The target is the abasic site processing protein from Pseudomonadota.

Target sequence: MCGKFTQMMGWGELVTLADMLGASDGPAETVTPMRFATVICLDHEGKRVARRMRWGFVPPDASDPMVGTKHIHARAETIEIKPTFKEAFFNRRGLVVVNTFNEGKEITPTKTEQYVITPRNRKATAIAVIFDRWERRDEVLETFAMVTVPPNDLIATITDRMPAVVDDEDWPVWLGEREATVDEIKACLQTSTLDMDMEKQGKPPPPPKPPKPEPAQGSLF

Starting minibinder: GYMTEKEVRERIKARFEKAKKEGKEYADIDLNASSLDYELMFYVLEVIDEFQKTYSLPNNLRIS

Here is the predicted structure of the unmutated complex.
């Protein structure tokens, strides 16, 4: 195969790669907050690329990258006006392609049941993210927040939010390949009408260990 | 045929070193899907995560 993004193959290759790498971007049991995931975004020439970014958004002016623990999600309803998120919403939008995602049903204040949500008749779906670059003298870190919306009828039976699933036809507007108004960009963040299956998960496995970079090499990790 | 882990690591390392020497904001890594099996694809991601920290430099990854 030649041609970087022949219309179907190039796109299919990125989706297929994300499916094959879904252990890092798939169900929450393999990718959790503060872990790296693969984000599809545009490079400085406007071409689609994959980037490894940490889940847990760090604004560029933050003094400590651990503030990312407070910025796991960004609500679509206010994303364009929240000081923490608005610049990234306008300038740095991306997609995480996942096979499934998890939602928790709070049973008690200390007990949550996990559910796995799987798109029907699709291998994968794209979830909207926003990202930024945090940089200090010895460290560079790209991080993202997952955009959330009100739930569809299925997910509403267990929780009051869901990931913002971006329909395939909206990818050019969301990624920034096509000029768009704020209203058109926000229209990409509607509650999804995709058919989905929901299945209660058994006891969750222990969280995966985070990647362990060598801190002495000038890295945060 | 498929690349080996050694070949993958050396290629990615060279891209990070080149980007650092040239003062680039990203290491540009281009790989051919036909040269990678499933295990090598995960190894690619592990190496990229490692070298982003080692070189203090993020990446752009293209699989064609």
């Amino acid at each position: 195969m030649c041609g970087k993004f022949t219309q179907m193959m190039g796109w299919g290759e990125l989706v297929t790669l994300a499916d094959m790498l879904g252990a890092s971007d798939g169900p929450a049991e393999t990718v959790t907050p503060m872990r790296f995931a693969t984000v599809i975004c545009l490079d400085h020439e406007g071409k689609r690329v994959a980037r490894r970014m940490r889940w847990g958004f760090v604004p560029p002016d933050a003094s400590d990258p651990m503030v990312g623990t407070k910025h796991i999600h960004a609500r679509a309803e206010t994303i364009e006006i929240k000081p923490t998120f608005k610049e990234a919403f306008f300038n740095r939008r991306g997609l995480v392609v996942v096979n499934t995602f998890n939602e928790g049903k709070e049973i008690t204040p200390t007990k949550t049941e996990q559910y796995v949500i799987t798109p029907r008749n699709r291998k994968a779906t794209a979830i909207a993210v926003i990202f930024d670059r945090w940089e200090r003298r010895d460290e560079v870190l790209e991080t993202f927040a997952m955009v959330t919306v009100p739930p569809n009828d299925l997910i509403a039976t267990i929780t009051d939010r869901m990931p913002a699933v971006v329909d395939d036809e909206d990818w050019p507007v969301w990624l920034g390949e096509r000029e768009a108004t704020v209203d058109e960009i926000k229209a990409c963040l509607q509650t999804s009408t995709l058919d989905m299956d929901m299945e209660k998960q058994g006891k969750p496995p222990p969280p995966p260990k985070p990647p362990k970079p060598e801190p002495a090499q000038g890295s945060l990790f | 045929g498929y690349m080996t882990e050694k070949e993958v690591r050396e290629r990615i390392k060279a891209r990070f070193e080149k980007a650092k020497k040239e003062g680039k904001e990203y290491a540009d890594i281009d790989l051919n899907a036909s040269s990678l099996d499933y295990e090598l694809m995960f190894y690619v991601l592990e190496v990229i995560d490692e070298f982003q920290k080692t070189y203090s430099l993020p990446n752009n990854l293209r699989i064609s």

All structures and effects on binding described here are computed predictions, not measurements.

## Candidate 1

In F42W+S56R+P58D, binder Phe42 starts with no stable contact, Ser56 hydrogen-bonds to the backbone of target Asp138, and Pro58 rests on target Arg133, Val140 and Glu142. The swaps sharply weaken predicted affinity, and the starting design remains the parent sequence. No reliable binding mode emerges. Asp58 may be repelled by target Glu142, though its effect is not isolated.

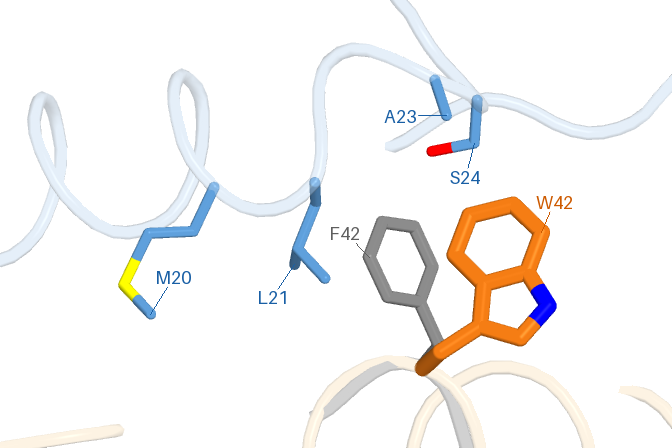
F42W on the parent's pose, with the old side chain gray, the new one orange, and target Met20, Leu21, Ala23 and Ser24 blue. Dashes in these pictures mark polar contacts in a single prediction; some don't hold up in repeat predictions, and the text doesn't count them.

## Candidate 2

D30P+D49K+L61I changes the binder's noncontacting Asp30, its Asp49, which touches target Phe36 and salt-bridges to target Arg52, and its Leu61, which packs and pairs backbones with target Ala50. Once these swaps are made, the binder is expected to grip far more loosely than the parent sequence. Its placement becomes uncertain, plausibly in part because Lys49 would face a positively charged arginine.

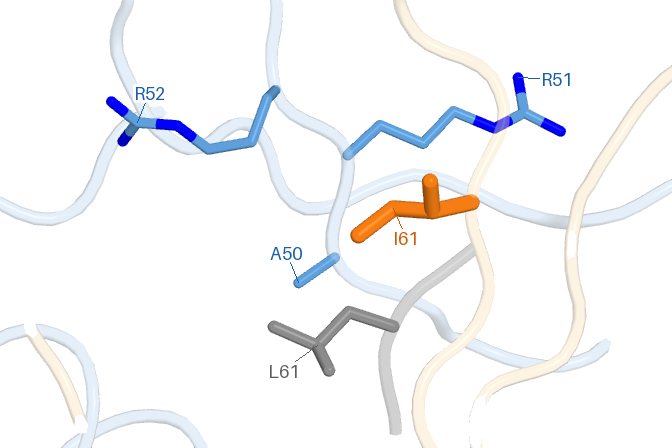
L61I on the parent's pose, with target Ala50, Arg51 and Arg52.

## Candidate 3

K53W+P58N+N60M replaces binder Lys53, which grazes target Phe36; Pro58, on the patch around target Val140; and Asn60, which touches target Val49 and hydrogen-bonds to target Arg51. Binding is predicted to be much poorer. The complex is ill defined. Methionine cannot reproduce the hydrogen bond, which may contribute.

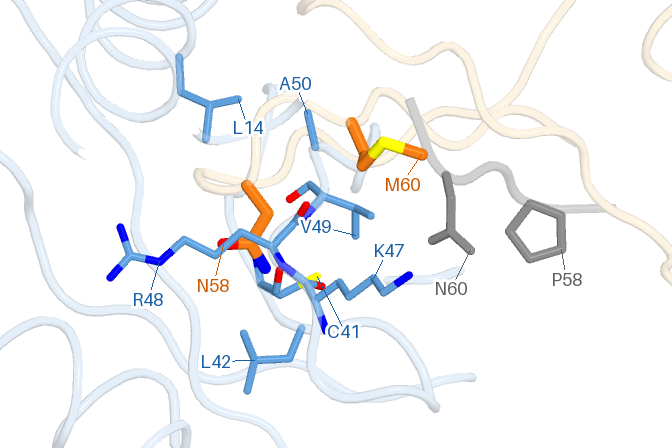
P58N+N60M on the parent's pose, with target residues including Arg48, Val49 and Ala50.

## Candidate 4

L61P alters only the binder leucine that lies against target Ala50 and shares a backbone hydrogen bond with it. The swap leaves a far weaker predicted binder, without a settled position. Proline lacks an amide hydrogen and fits poorly in strands, so it probably disrupts the pairing between chains.

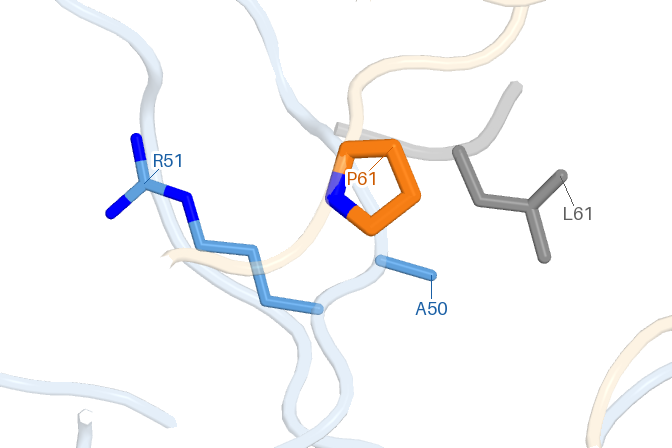
L61P on the parent's pose, with target Ala50 and Arg51.

## Candidate 5

N60Y replaces the binder asparagine that contacts target Val49 and Arg51. The variant is expected to bind much less avidly than the parent sequence. No dependable contacts can be assigned, but the ring may be too bulky for a site that accommodates a short polar group.

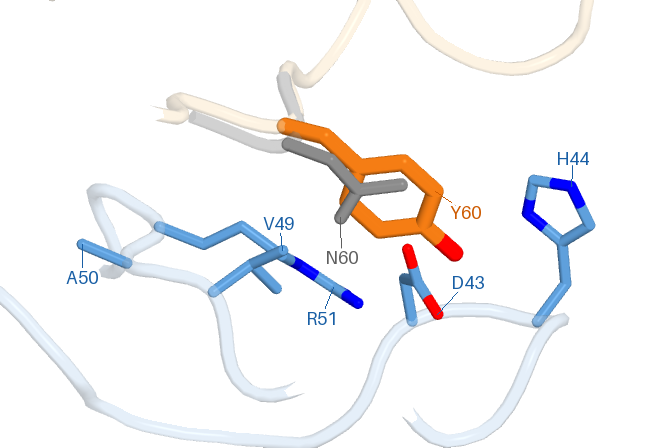
N60Y with target Asp43, His44, Val49, Ala50 and Arg51.

## Candidate 6

Y26E+A33N+Q52D changes binder Tyr26, which packs against and hydrogen-bonds to target Arg51 and Glu142; Ala33, which has no regular partner; and Gln52, which brushes target Phe36 and Arg52. Modelling suggests far poorer binding, and offers no convincing complex. One possible cause is that Glu26 brings negative charge close to target Glu142.

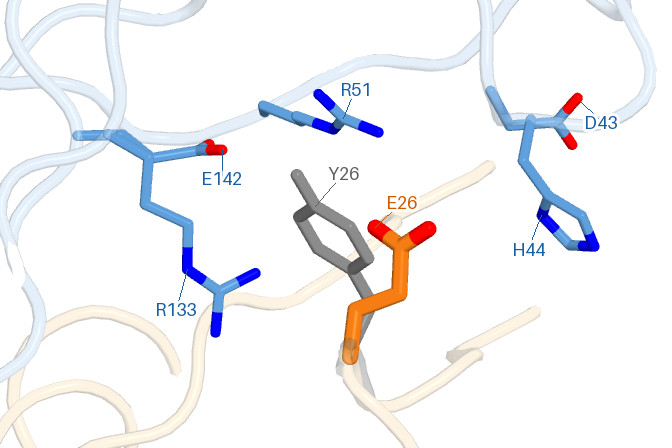
Y26E on the parent's pose, with target residues including Arg51, Arg133 and Glu142.

## Candidate 7

I48Y+D49E+S56W enlarges binder Ile48 and Asp49, both touching target Arg52, and Ser56, bonded to the backbone of target Asp138. Predicted affinity falls steeply, and the binder finds no clear position. Crowding is plausible: even Glu49, which keeps its charge, changes the reach of the salt bridge.

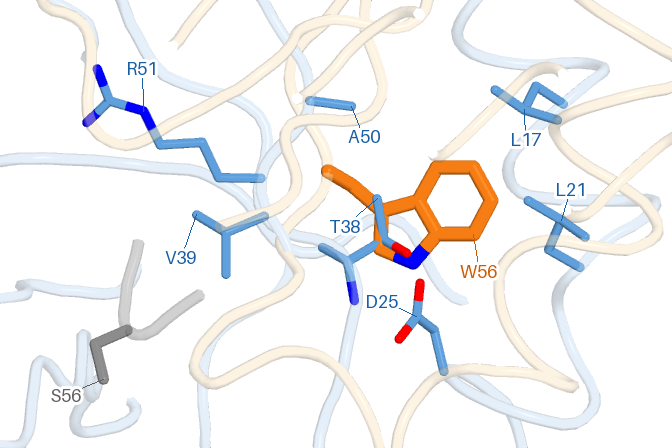
S56W on the parent's pose, with target residues including Thr38, Val39, Ala50 and Arg51.

## Candidate 8

L45N replaces a binder helix leucine that leans on target Arg52. With this swap, the binder is predicted to grip more tightly than the parent sequence, and L45N is carried forward. Asn45 still touches that arginine, while the binder shifts and brings its Phe42 onto target Pro27, Ala28 and Glu29. A small polar amide may suit the charged neighbour better, and the added packing probably helps.

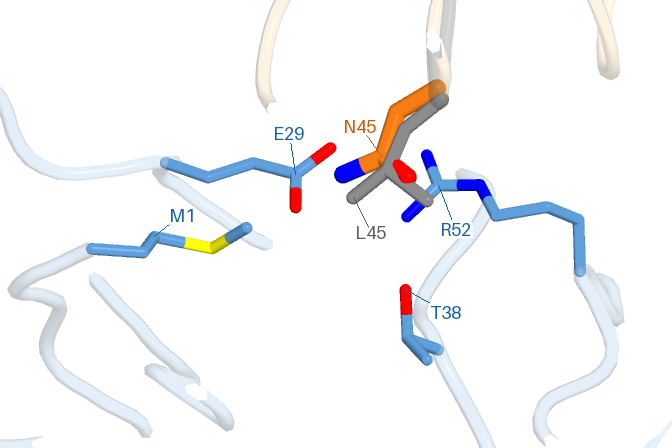
L45N, with the old binder laid onto the new pose, beside target Met1, Glu29, Thr38 and Arg52.

## Candidate 9

I63V trims binder Ile63, a strand residue with no lasting target contact. Binding is expected to be much poorer than with the new parent sequence. No trustworthy complex results, and the contacts do not explain why.

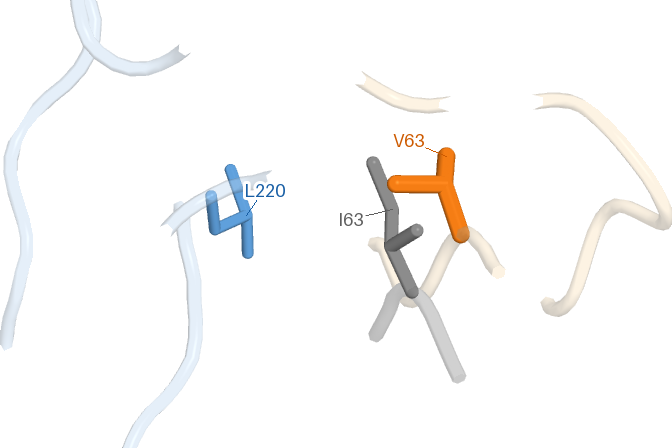
I63V on the parent's pose, with target Leu220.

## Candidate 10

L36D+I48V+I63M changes binder Leu36 and Ile63, neither in regular contact, and Ile48, which rests against target Arg52. The swaps leave a far weaker binder in the model. It docks differently, with Val48 only skimming target Arg35 and the other two still unengaged. Lost packing on target Arg52 may be partly responsible.

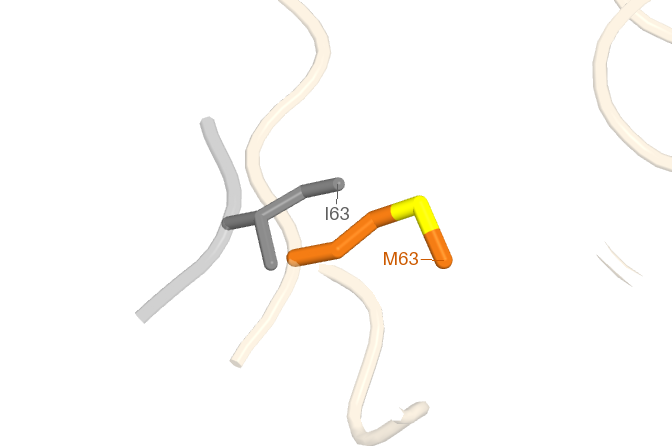
I63M, with the old binder laid onto the new pose and no target residue near enough to draw.

## Candidate 11

L36V shortens the binder's loop residue Leu36, which has no consistent target partner. The variant is predicted to bind far less avidly than the parent sequence. Val36 is also unengaged, but the binder shifts: Phe42 leaves target Glu29, and Asn59 loses its hydrogen bonds to the backbone of target Ala50 and Arg52. The leucine may therefore help position the binder indirectly.

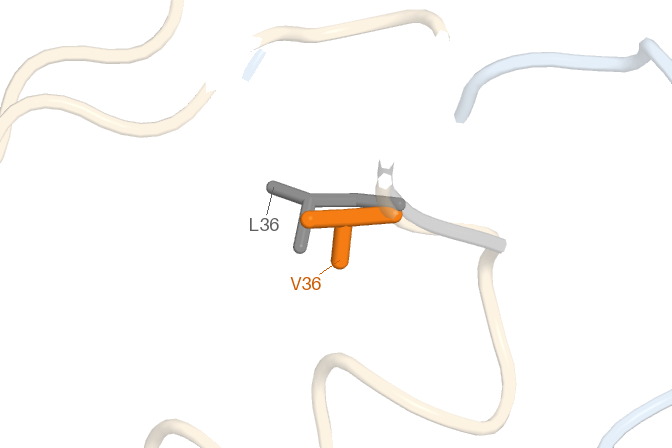
L36V, with no target residue near enough to draw.

## Candidate 12

L36D+Y38W+M41F replaces binder Tyr38, which lies on target Gly26 and Pro27, along with the unengaged Leu36 and Met41. The calculation suggests poorer binding. In a shifted pose, Trp38 meets target Met9, Gly10, Ser24 and Gly26, Phe41 meets target Trp11, and Asp36 finds no partner. The new aromatic contacts perhaps fail to offset losing binder Leu36 or the tyrosine's fit against target Pro27.

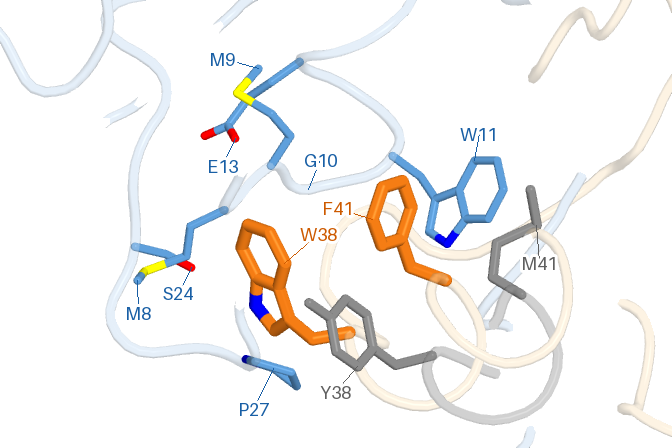
Y38W+M41F with target residues including Met9, Gly10, Trp11, Ser24 and Pro27.

## Candidate 13

Y38V+L61V+R62E alters binder Tyr38, on target Gly26 and Pro27; Leu61, on target Ala50; and Arg62, which salt-bridges to target Asp43 and lies along target Val49. The swaps greatly weaken computed affinity, leaving the binding mode unresolved. Charge reversal opposite Asp43 and reduced packing by the valines are both possible causes.

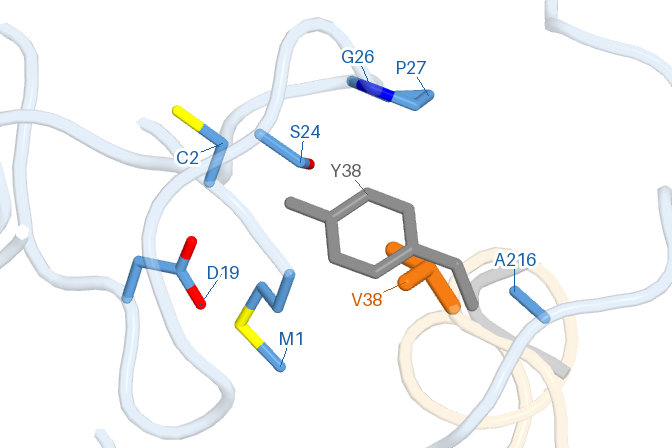
Y38V on the parent's pose, with target residues including Ser24, Gly26 and Pro27.

## Candidate 14

S35D+N59S+R62N changes the binder's noncontacting Ser35; Asn59, bonded to the backbone of target Ala50 and Arg52; and Arg62, paired with target Asp43. Once the swaps are made, the predicted grip is far looser than that of the parent sequence. No arrangement is convincing. Loss of the salt bridge, shared with the previous candidate, is a reasonable suspect.

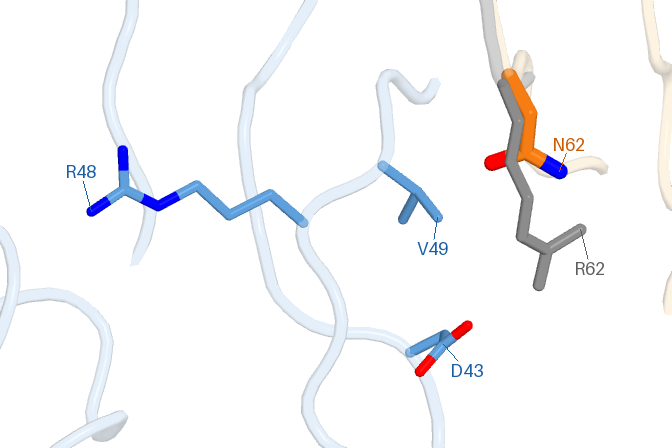
R62N on the parent's pose, with target Asp43, Arg48 and Val49.

## Candidate 15

F42M+N59A+I63V replaces binder Phe42, on target Pro27, Ala28 and Glu29; Asn59, bonded to the target backbone; and the unengaged Ile63. Binding is predicted to be better, and all three swaps enter the parent sequence. Met42 lies against target Met9 and Pro27, Ala59 lightly touches target Ala50 and Arg51, and Val63 has no stable partner.

Flexible methionine may fit this surface well, though no swap can be credited alone. The hydrogen bonds of Asn59 appear dispensable here, and I63V, damaging by itself, is tolerated in this company.

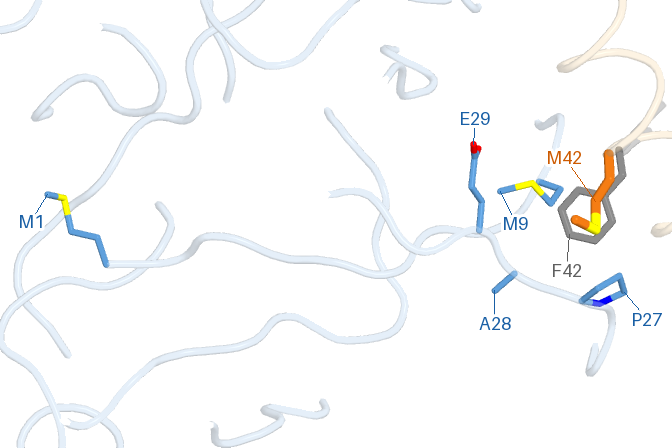
F42M with target Met1, Met9, Pro27, Ala28 and Glu29.

## Candidate 16

Y26R+P58T+N60D changes binder Tyr26, bonded to target Arg51 and Glu142; Pro58, on target Val140 and Glu142; and Asn60, touching target Val49 and Arg51. The swaps leave a stronger predicted binder and are kept.

Arg26 salt-bridges to target Glu142, Asp60 salt-bridges to target Arg51, and Thr58 retains the proline's packing while hydrogen-bonding to target Arg133. Together these gains seem to outweigh the costs: Arg26 approaches target Arg51 and Arg133, Asp60 approaches target Asp43, and binder Tyr38 loses a hydrogen bond to target Ser24.

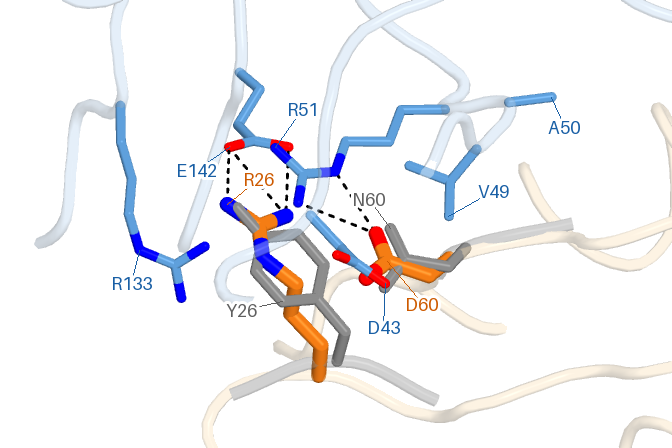
Y26R+N60D with target Asp43, Val49, Ala50, Arg51, Arg133 and Glu142.

## What the predictions favor

The best design combines Y26R+F42M+L45N+P58T+N59A+N60D+I63V. Its interface is modelled with confidence, and it is predicted to bind far better than the start.

Final sequence: GYMTEKEVRERIKARFEKAKKEGKERADIDLNASSLDYELMMYVNEVIDEFQKTYSLTADLRVS

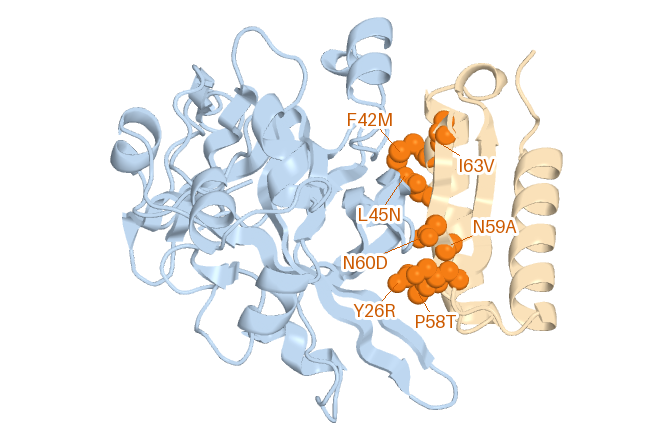
The whole final complex, with the target pale blue, the binder pale orange, and side chains that differ from the start as orange spheres.

The predictions favor a binder strand that pairs with target Ala50 through Leu61, flanked by complementary charges: a short acid at binder position 60 for target Arg51, and arginine at 62 for target Asp43. Nearby, binder Arg26 meets target Glu142, binder Glu25 and the small polar Thr58 engage target Arg133, and binder Ser56 reaches the backbone of target Asp138.

On the binder helix, they favor surrounding target Arg52 with polar Asn45, aliphatic Ile48 and acidic Asp49, while Gln52 bonds to its backbone. Hydrophobic side chains extend the final interface, with binder Leu36 and Met41 on target Trp11, Tyr38 on target Met9, Gly26 and Pro27, and Met42 on target Glu29.

Single swaps argue against proline at binder position 61, tyrosine at 60, valine at 36, and valine at 63 without accompanying changes. Combined swaps also caution, less directly, against reversing the charge at 49 or 62 and against placing acids at 26 or 58, beside target Glu142.